A helical binder meets a target face that is greasy in the middle and polar at the edges. Leucine, isoleucine and valine side chains offer a place to bury hydrophobic groups, while nearby lysine, histidine and glutamine side chains and exposed loop backbone want polar partners. Which side chain belongs where?

The target is a phage tail assembly chaperone protein (E, or 41 or 14) from Roseomonas; the sequence may be one domain of it. Nothing here was measured in the laboratory: the structures and the effects on binding are all computational predictions.

Target sequence: MHDDDAILDVDVIEEIPPKRINFPAIEFAGKKYDRLVLRSPTAQALDEAEAKSVQSTSIAGAVHLIHRVSGLPLGVCLQLDPRVLHLAGAYFERFTPPAPKAGGDA

Starting binder: SSLEELEELLEEIMEEELLERLAEYQDYIREFVRELGEIMSEAAEEESSSSSASEVLRRLREAARRALERMKRKNPELARVIERVLRRLERAAS

Co-folded model of the target and the binder:
């Protein structure tokens, strides 16, 4: 049997470690938050974020995805510095090709 | 009728009303959400009997009214969003 010989093109999916982003403390509802941790998003979370981006803006999609993946309260996520949103977006791009968007870039 | 229910209500409001407007009105939304968060923080830190869900809800409504007054003349689209927020908070109070 030549199963190994018949496989000419192999992709290996390497684990992407969690990413921590630090930021000046945001207080919400009795708690202070000064960091967030991002991990591999589920396909459902990515799909929800894409739907929000199409319905509204790419910023709304990004904030939704951060909320779903990091577990930060939405009230904290709505206050995040745009630079934090940028760093999170760069991390999420590692898991998928650029999301299809209006305007045809991806 | 609890602070937990208020937290759930606020999360629904933020997701359904505020998130979609974040790109256009970022500074105003961040400030409004910060005010809501401060009210909830004060309730969480006041372990005494003086902080009840109904009093917290009243303060949330007052914050929404102040935000509405600030925005009526300058930002009618955002004012309509804040008015919907206020109506949802008023409904929860009844």
């Amino acid at each position: 049997m030549h199963d190994d010989d018949a496989i000419l093109d192999v992709d290996v999916i390497e684990e992407i470690p969690p990413k921590r982003i630090n930021f000046p403390a945001i207080e919400f509802a009795g708690k202070k938050y000064d960091r967030l941790v991002l991990r591999s998003p589920t396909a459902q979370a990515l799909d929800e974020a894409e739907a929000k981006s199409v319905q509204s803006t790419s910023i709304a999609g990004a904030v939704h995805l951060i909320h779903r993946v990091s577990g930060l309260p939405l009230g904290v996520c709505l206050q995040l510095d745009p630079r934090v949103l940028h760093l999170a977006g760069a991390y999420f791009e590692r898991f998928t090709p650029p999301a299809p968007k209006a305007g045809g870039d991806a | 009728s609890s602070l937990e229910e208020l937290e759930e209500l606020l999360e629904e409001i933020m997701e359904e009303e505020l998130l979609e407007r974040l790109a256009e009105y970022q500074d105003y939304i961040r400030e409004f959400v910060r005010e809501l968060g401060e009210i909830m923080s004060e309730a969480a830190e006041e372990e005494s009997s003086s902080s009840s869900a109904s009093e917290v809800l009243r303060r949330l409504r007052e914050a929404a009214r102040r935000a509405l007054e600030r925005m009526k003349r300058k930002n009618p689209e955002l004012a309509r969003v804040i008015e919907r927020v206020l109506r949802r908070l008023e409904r929860a109070a009844s």

In the starting model, helix 1 of the binder lays Met14, Leu19 and Leu22 against target residues including Phe28, Ile59, Val63, Leu74 and Leu78. On helix 2, Arg30 and Ser41 hydrogen-bond to target backbone at Gln79 and at Ala29 and Gly30. Each step below changes the working design, meaning the best so far.

## Step 1: Positions 15 and 34

Binder Glu15 forms a salt bridge with target Lys52 and touches Leu74; binder Arg34 only grazes target Gln79. What follows from glutamate 15 to arginine with arginine 34 to lysine?

Result: Predicted binding is about the same, and the working design stays. Arg15 keeps the Leu74 contact but loses the salt bridge, as two positive charges cannot form one. That charge pair probably contributes little here.

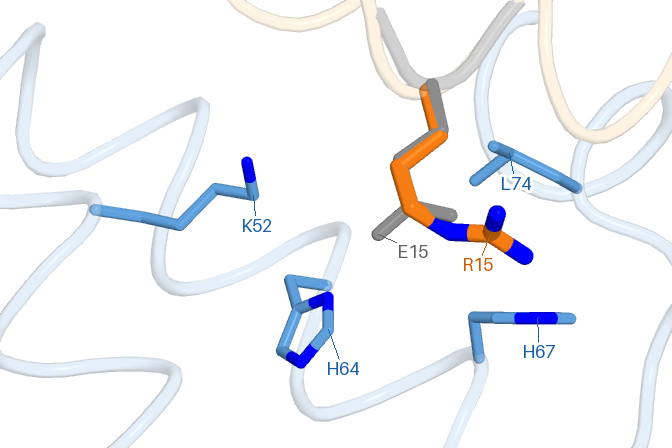
Glutamate 15 to arginine, near target Lys52, His64, His67 and Leu74; old side chain gray, new one orange, target residues blue. Dashes in these pictures mark polar contacts in a single prediction; the description keeps to bonds found in a majority of the models.

## Step 2: Positions 22 and 23

Binder Leu22 touches target Ile59 and Leu78, and its neighbor Ala23 touches Thr57 and Ile59. How do leucine 22 to phenylalanine and alanine 23 to glycine fare together?

Result: Predicted binding is stronger, and both changes are carried forward. Phe22 now reaches target Val63 as well as Ile59 and Leu78, while Gly23 has only a faint contact with Thr57. The larger aromatic ring likely fills more of the greasy patch, though the pair is not separated. The Glu15 salt bridge is absent from this model too.

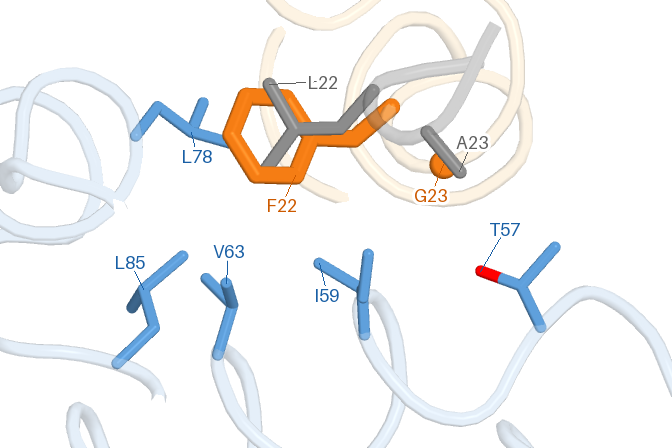
Leucine 22 to phenylalanine and alanine 23 to glycine, with target Thr57, Ile59, Val63, Leu78 and Leu85.

## Step 3: Positions 19 and 22

Binder Leu19 sits on target Lys52, Ala60 and Val63, beside Phe22 on Ile59, Val63 and Leu78. Can the aromatic ring move along the helix, through leucine 19 to phenylalanine and phenylalanine 22 to methionine?

Result: The exchange is computed to be very unfavorable, and it is dropped. Phe19 gains His64 and Leu74 on the target but loses Ala60; Met22 keeps only Leu78. Helix 2 also loses hydrogen bonds from Arg30 and Gly37. Losing the ring at 22 may matter, as may the bulk at 19.

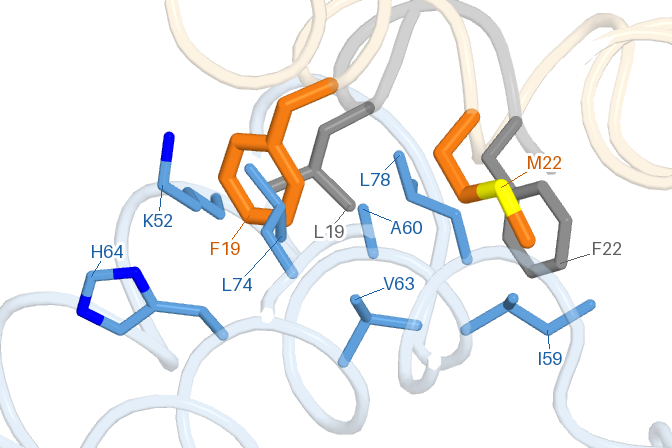
Leucine 19 to phenylalanine and phenylalanine 22 to methionine, with target Lys52, Ile59, Ala60, Val63, His64, Leu74 and Leu78.

## Step 4: Positions 22 and 61

Does the ring at 22 accept a hydroxyl? The changes are phenylalanine 22 to tyrosine and arginine 61 to valine; Arg61, on helix 3, has no steady contact with the target.

Result: Computed binding neither rises nor falls appreciably, so the working design is kept. Tyr22 holds all three of Phe22's target contacts and adds a hydrogen bond to the backbone of Leu78, but Arg30 loses its bond to the backbone of Leu80. The gain and the loss may offset each other.

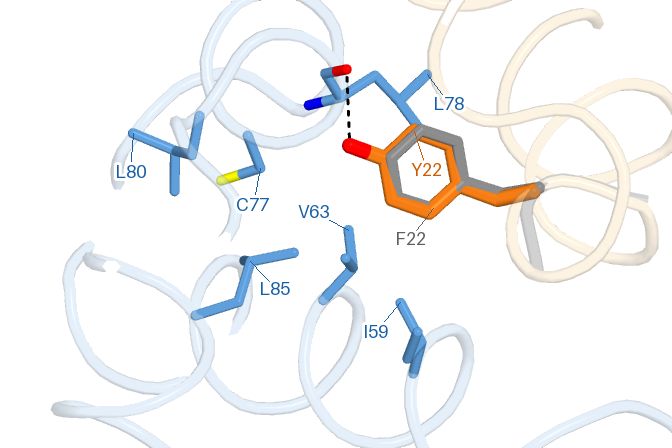
Phenylalanine 22 to tyrosine, with target Ile59, Val63, Cys77, Leu78, Leu80 and Leu85.

## Step 5: Positions 33 and 34

Binder Val33 rests on target Gly75, Leu78 and Gln79, with Arg34 grazing Gln79. What if both become neutral and polar, by valine 33 to glutamine and arginine 34 to asparagine?

Result: Predicted binding is far weaker, and the changes are discarded. The model no longer places the binder reliably, so new contacts cannot be read. A polar amide is probably a poor replacement for Val33 against Leu78, but Asn34 may share the blame.

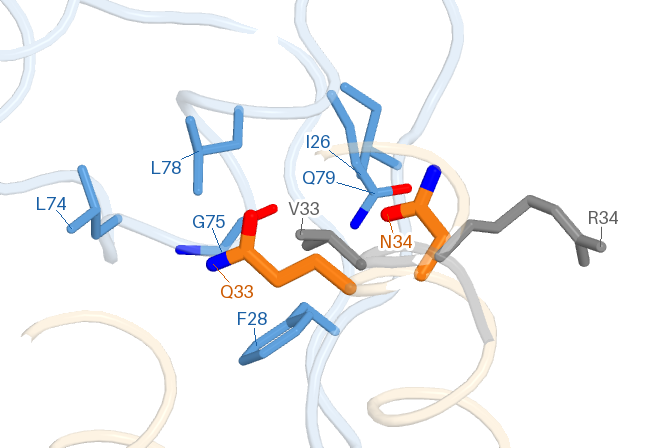
Valine 33 to glutamine and arginine 34 to asparagine, laid onto the earlier design's pose, with target Ile26, Phe28, Leu74, Gly75, Leu78 and Gln79.

## Step 6: Positions 40 and 41

Binder Met40 touches target Ala29, and Ser41 hydrogen-bonds to the backbone of Ala29 and Gly30. Is there room for methionine 40 to leucine and serine 41 to tyrosine?

Result: Computed binding goes down sharply; the working design stands. No trustworthy placement emerges. Tyrosine is much larger than serine, so crowding against the loop is a plausible cause, though this pair alone cannot rule out Leu40.

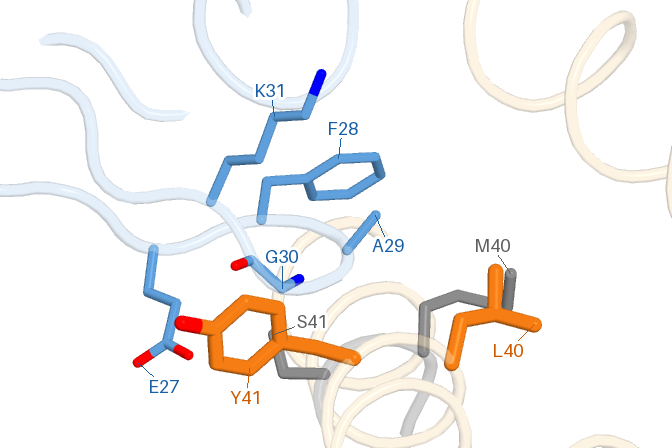
Serine 41 to tyrosine and methionine 40 to leucine, laid onto the earlier design's pose, with target Glu27, Phe28, Ala29, Gly30 and Lys31.

## Step 7: Positions 26 and 37

Binder Gln26 touches target Ile59. Gly37 pairs backbone to backbone with target Ala29. What do glutamine 26 to valine and glycine 37 to aspartate do?

Result: The pair is computed to be strongly unfavorable and goes no further. The binding pose is lost, leaving no contacts to compare. Aspartate brings both bulk and charge to a spot where glycine has no side chain, which may be the problem; Val26 is not cleared.

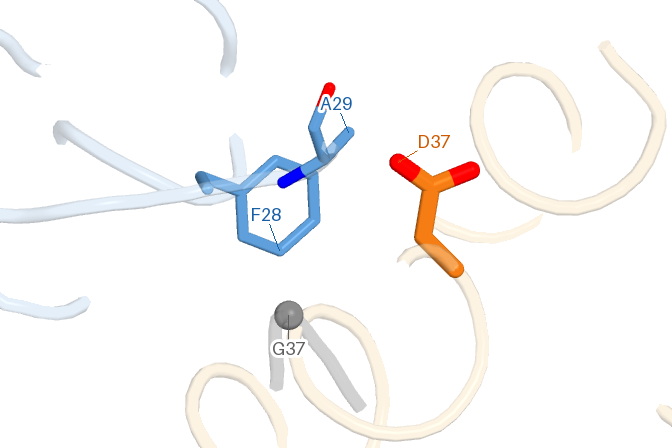
Glycine 37 to aspartate, laid onto the earlier design's pose, with target Phe28 and Ala29.

## Step 8: Positions 19 and 23

Binder Leu19 covers target Lys52, Ala60 and Val63, while Gly23 lies lightly by Thr57. Would more aromatic surface help, through leucine 19 to tyrosine and glycine 23 to phenylalanine?

Result: Predicted binding is much weaker, and the working design is unchanged. The model gives no dependable interface. Two large rings probably ask for more space than this surface offers, but which one does the harm is unresolved.

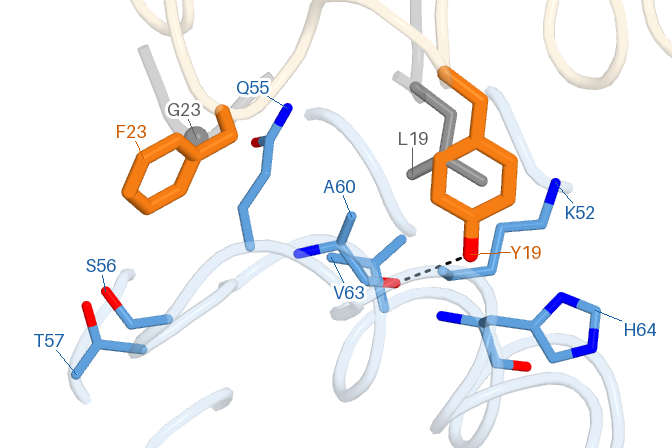
Leucine 19 to tyrosine and glycine 23 to phenylalanine, with target Lys52, Gln55, Ser56, Thr57, Ala60, Val63 and His64.

## Step 9: Positions 34 and 41

Arginine 34 to glutamate reverses a charge near target Gln79. Serine 41 to asparagine swaps one small polar group for a larger one where Ser41 bonds to the backbone of Ala29 and Gly30. Can the interface absorb both?

Result: It cannot, by this computation: binding falls steeply and the changes are abandoned. With no reliable pose, the contacts offer no explanation. Asparagine's extra size is one possible cause, the reversed charge another.

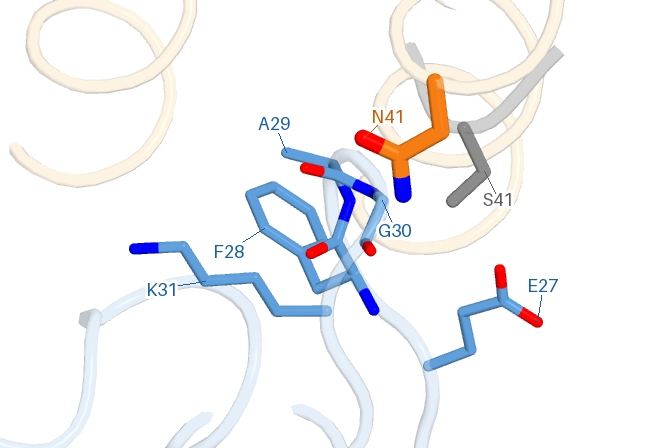
Serine 41 to asparagine, laid onto the earlier design's pose, with target Glu27, Phe28, Ala29, Gly30 and Lys31.

## Step 10: Positions 14 and 44

Binder Met14 lies on target Phe28, Leu74, Gly75 and Leu78; Ala44 only brushes Gly30. What comes of methionine 14 to phenylalanine and alanine 44 to isoleucine?

Result: Computed binding goes up, and this pair joins the working design. Phe14 keeps the same four target neighbors, and Ile44 now touches Ala29. Glu11 gains contacts with Pro73 and Leu74, including a hydrogen bond to the backbone of Leu74, while Gln26 loses Ile59. Added hydrophobic surface probably helps, though the two changes are not separated.

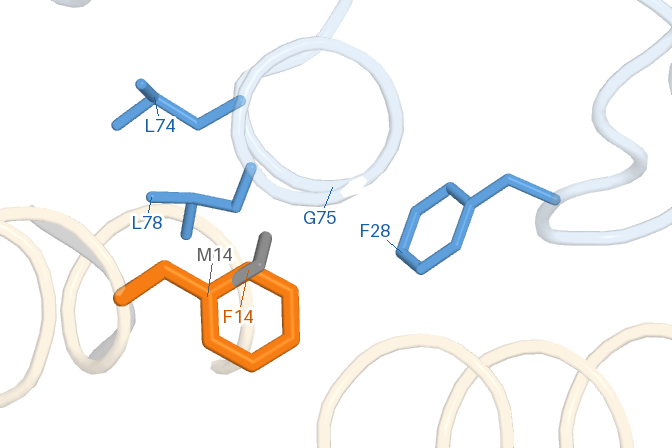
Methionine 14 to phenylalanine, with target Phe28, Leu74, Gly75 and Leu78.

## Step 11: Positions 19 and 20

Binder Leu19 still sits on target Lys52, Ala60 and Val63, and the backbone of Glu20 hydrogen-bonds to Ser56. How does the site take leucine 19 to phenylalanine and glutamate 20 to arginine?

Result: Predicted binding is far weaker, so neither change is kept. Yet Phe19 touches more of the target, adding His64, Leu74 and Leu78. Arg20 loses the bond to Ser56 and only skims Gln55 and Ser56. That loss may contribute, but the contacts do not account for so large a drop.

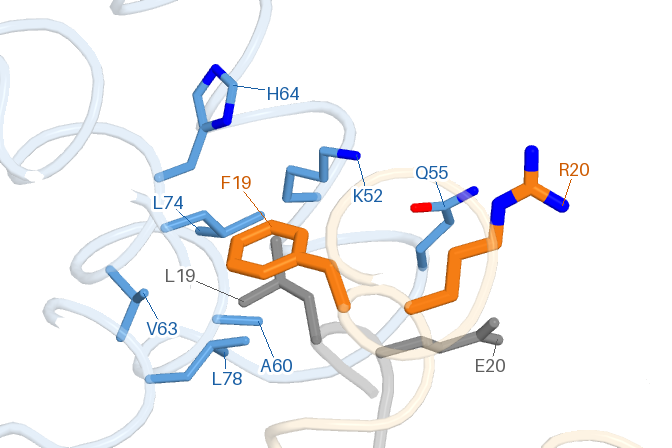
Leucine 19 to phenylalanine and glutamate 20 to arginine, with target Lys52, Gln55, Ala60, Val63, His64, Leu74 and Leu78.

## Step 12: Positions 7 and 41

Binder Glu7 touches target Ala29, the loop residue whose backbone Ser41 also holds. What is the effect of glutamate 7 to leucine and serine 41 to histidine?

Result: The combination is computed to be highly unfavorable; the working design remains. The predicted complex is too uncertain to show new contacts. Histidine is again bulkier than serine, which may be what the loop resists, but Leu7 changes at the same time.

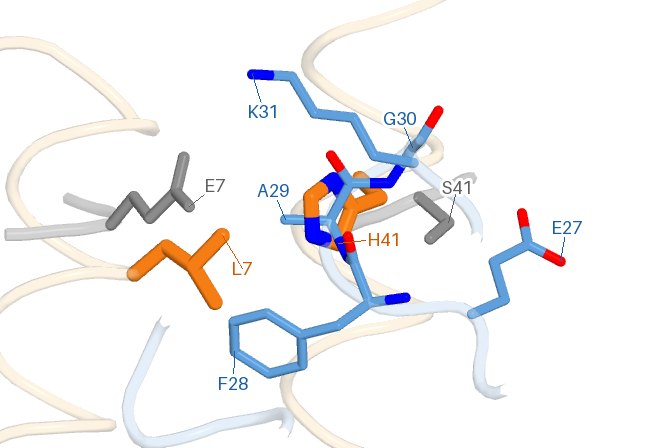
Serine 41 to histidine and glutamate 7 to leucine, laid onto the earlier design's pose, with target Glu27, Phe28, Ala29, Gly30 and Lys31.

## Step 13: Positions 11 and 30

Binder Glu11 touches target Pro73 and Leu74 and hydrogen-bonds to the backbone of Leu74 and Gly75. Arg30 bonds to the backbone of Gln79 and Leu80 and lies on Gln79 and Pro82. What happens with glutamate 11 to tryptophan and arginine 30 to serine?

Result: Computed binding goes down, plainly but without collapse, and the changes are set aside. Trp11 keeps only a hydrogen bond to His67; Ser30 bonds to the backbone of Leu78. Serine is probably too short to replace arginine's reach.

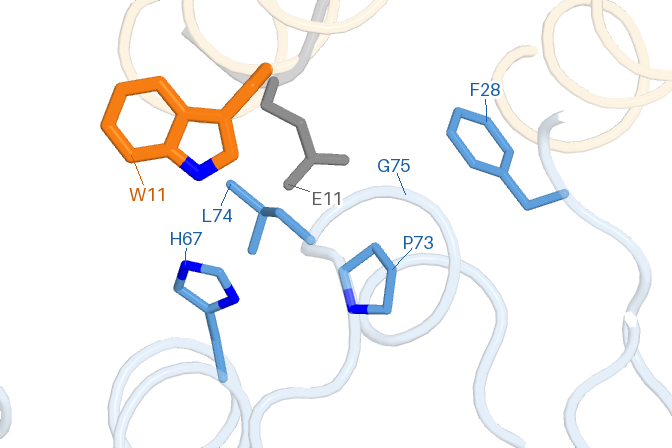
Glutamate 11 to tryptophan, with target Phe28, His67, Pro73, Leu74 and Gly75.

## Step 14: Positions 7 and 22

Phe22 now touches target Leu85 along with Ile59, Val63 and Leu78, and Glu7 touches Ala29. How do glutamate 7 to proline and phenylalanine 22 to tyrosine turn out?

Result: Binding is predicted to be far weaker, and the pair is rejected. No firm pose survives. Tyrosine 22 is tolerated in step 4, so suspicion falls on proline, which commonly disrupts helices, though the working design has changed since then.

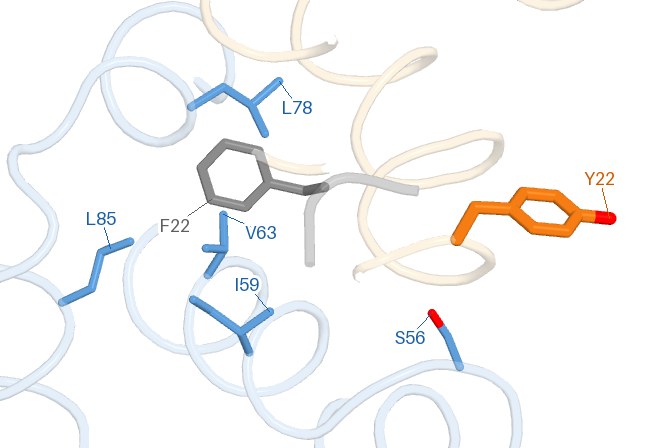
Phenylalanine 22 to tyrosine, laid onto the earlier design's pose, with target Ser56, Ile59, Val63, Leu78 and Leu85.

## Step 15: Positions 11 and 14

Binder Glu11 bonds to the backbone of target Leu74 and Gly75, and Phe14 covers Phe28, Leu74, Gly75 and Leu78. What do glutamate 11 to lysine and phenylalanine 14 to aspartate change?

Result: A severe loss of computed binding follows, and the working design holds. The interface can no longer be modelled with confidence. A charged aspartate is likely ill suited to Phe14's hydrophobic surroundings; lysine's part is unknown.

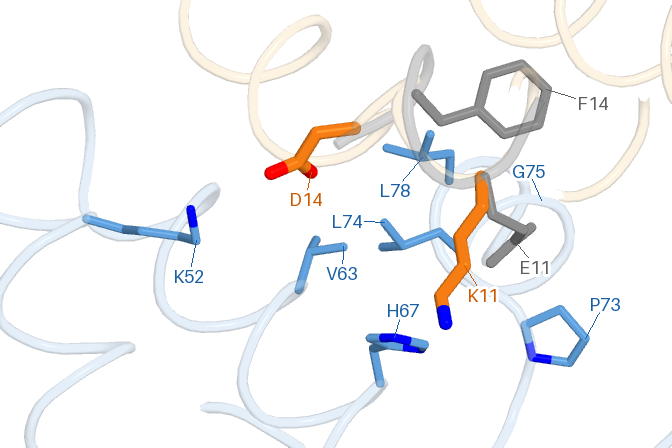
Glutamate 11 to lysine and phenylalanine 14 to aspartate, laid onto the earlier design's pose, with target Lys52, Val63, His67, Pro73, Leu74, Gly75 and Leu78.

## Step 16: Positions 20 and 40

Is the side chain of Glu20 needed, when its backbone makes the bond to target Ser56? The changes are glutamate 20 to alanine and methionine 40 to leucine, the latter on Ala29.

Result: Predicted binding holds level, so the working design is not replaced. Ala20 retains the backbone bond, Leu40 still touches Ala29, and Ser41 gains contact with Glu27. Neither original side chain appears essential.

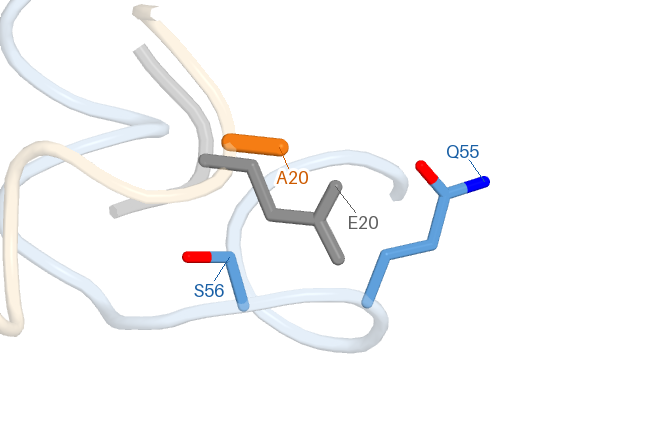
Glutamate 20 to alanine, with target Gln55 and Ser56.

## Step 17: Positions 23 and 40

Binder Gly23 grazes target Thr57 and Ile59, and Met40 touches Ala29. Do branched side chains suit both places, as glycine 23 to isoleucine and methionine 40 to valine?

Result: The changes are computed to be unfavorable and are not kept. Ile23 gains fuller contact with Thr57 and Ile59, and Val40 keeps Ala29, but Arg30 loses its bond to the Leu80 backbone and Ile44 leaves Ala29. The local gain may cost contacts elsewhere.

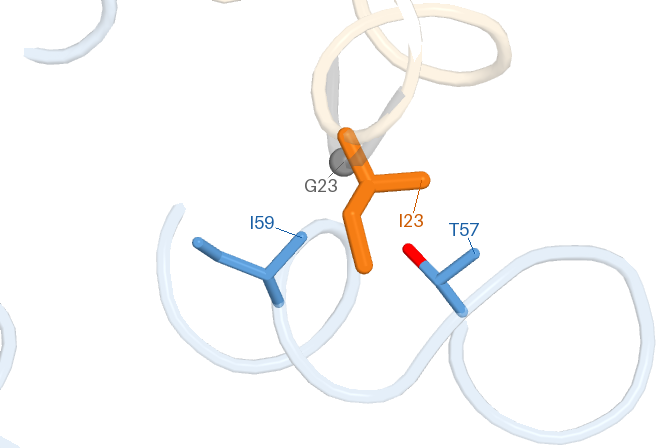
Glycine 23 to isoleucine, with target Thr57 and Ile59.

## Step 18: Positions 11 and 30

Glu11 and Arg30 still hold the target backbone at Leu74 and Gly75 and at Gln79 and Leu80. Can uncharged side chains of similar size serve, by glutamate 11 to glutamine and arginine 30 to leucine?

Result: Predicted binding is far weaker, and the working design stays as it was. Gln11 bonds to His67 and the Leu74 backbone but loses Gly75 and Pro73. Leu30 touches only Gln79, and Val33 loses Leu78. Leucine cannot form arginine's side-chain hydrogen bonds, a likely part of the loss.

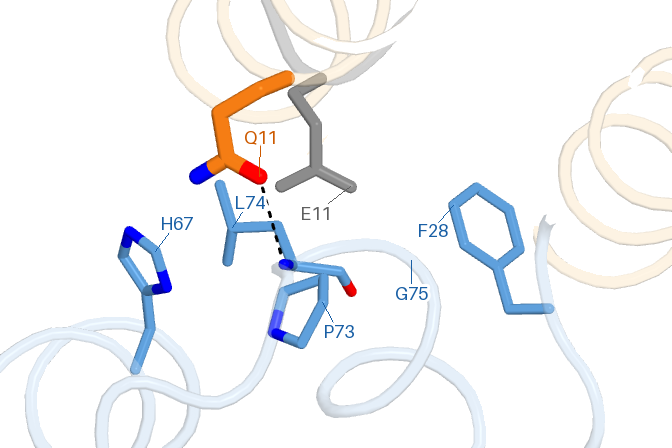
Glutamate 11 to glutamine, with target Phe28, His67, Pro73, Leu74 and Gly75.

## What this target wants

The best design overall is the one reached in step 10. It differs from the start by phenylalanine at 14 and 22, glycine at 23 and isoleucine at 44, and its predicted binding is stronger.

Final binder: SSLEELEELLEEIFEEELLERFGEYQDYIREFVRELGEIMSEAIEEESSSSSASEVLRRLREAARRALERMKRKNPELARVIERVLRRLERAAS

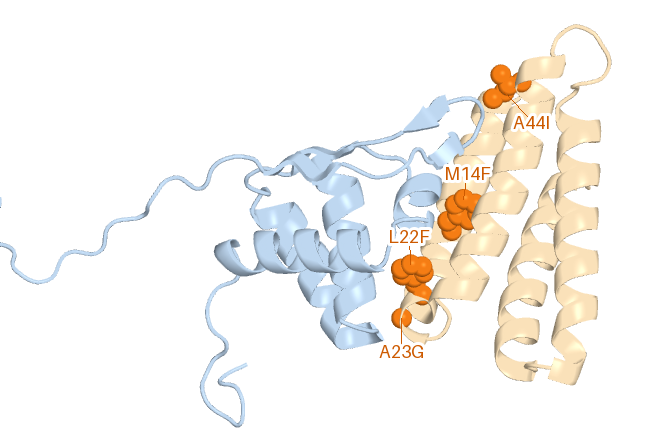
The whole final complex, target pale blue and binder pale orange, with side chains that differ from the start as orange spheres.

The predictions favor a hydrophobic core on helix 1. Positions 14 and 22 suit large aromatic side chains against target Leu74, Leu78, Ile59 and Val63; tyrosine at 22 is tolerated once. Position 19 favors leucine, since every design with an aromatic there does far worse, always alongside another change. Position 23 seems best kept small.

Around that core, the predictions favor glutamate at 11 and arginine at 30, both bonding to target backbone. Their replacements all do worse, but never singly. On helix 2, they favor valine at 33, glycine at 37 and serine at 41 near the Ala29 loop; tyrosine, asparagine and histidine at 41 all coincide with heavy losses. Isoleucine at 44 arrives with a gain it shares with Phe14.

Positions 15, 20 and 40 look more forgiving: arginine, alanine and leucine, respectively, leave predicted binding level. What to avoid, on this evidence, is charge or polarity in the greasy center, bulk at 19, 23 and 41, and proline at 7, with the caution that paired changes leave each individual share uncertain.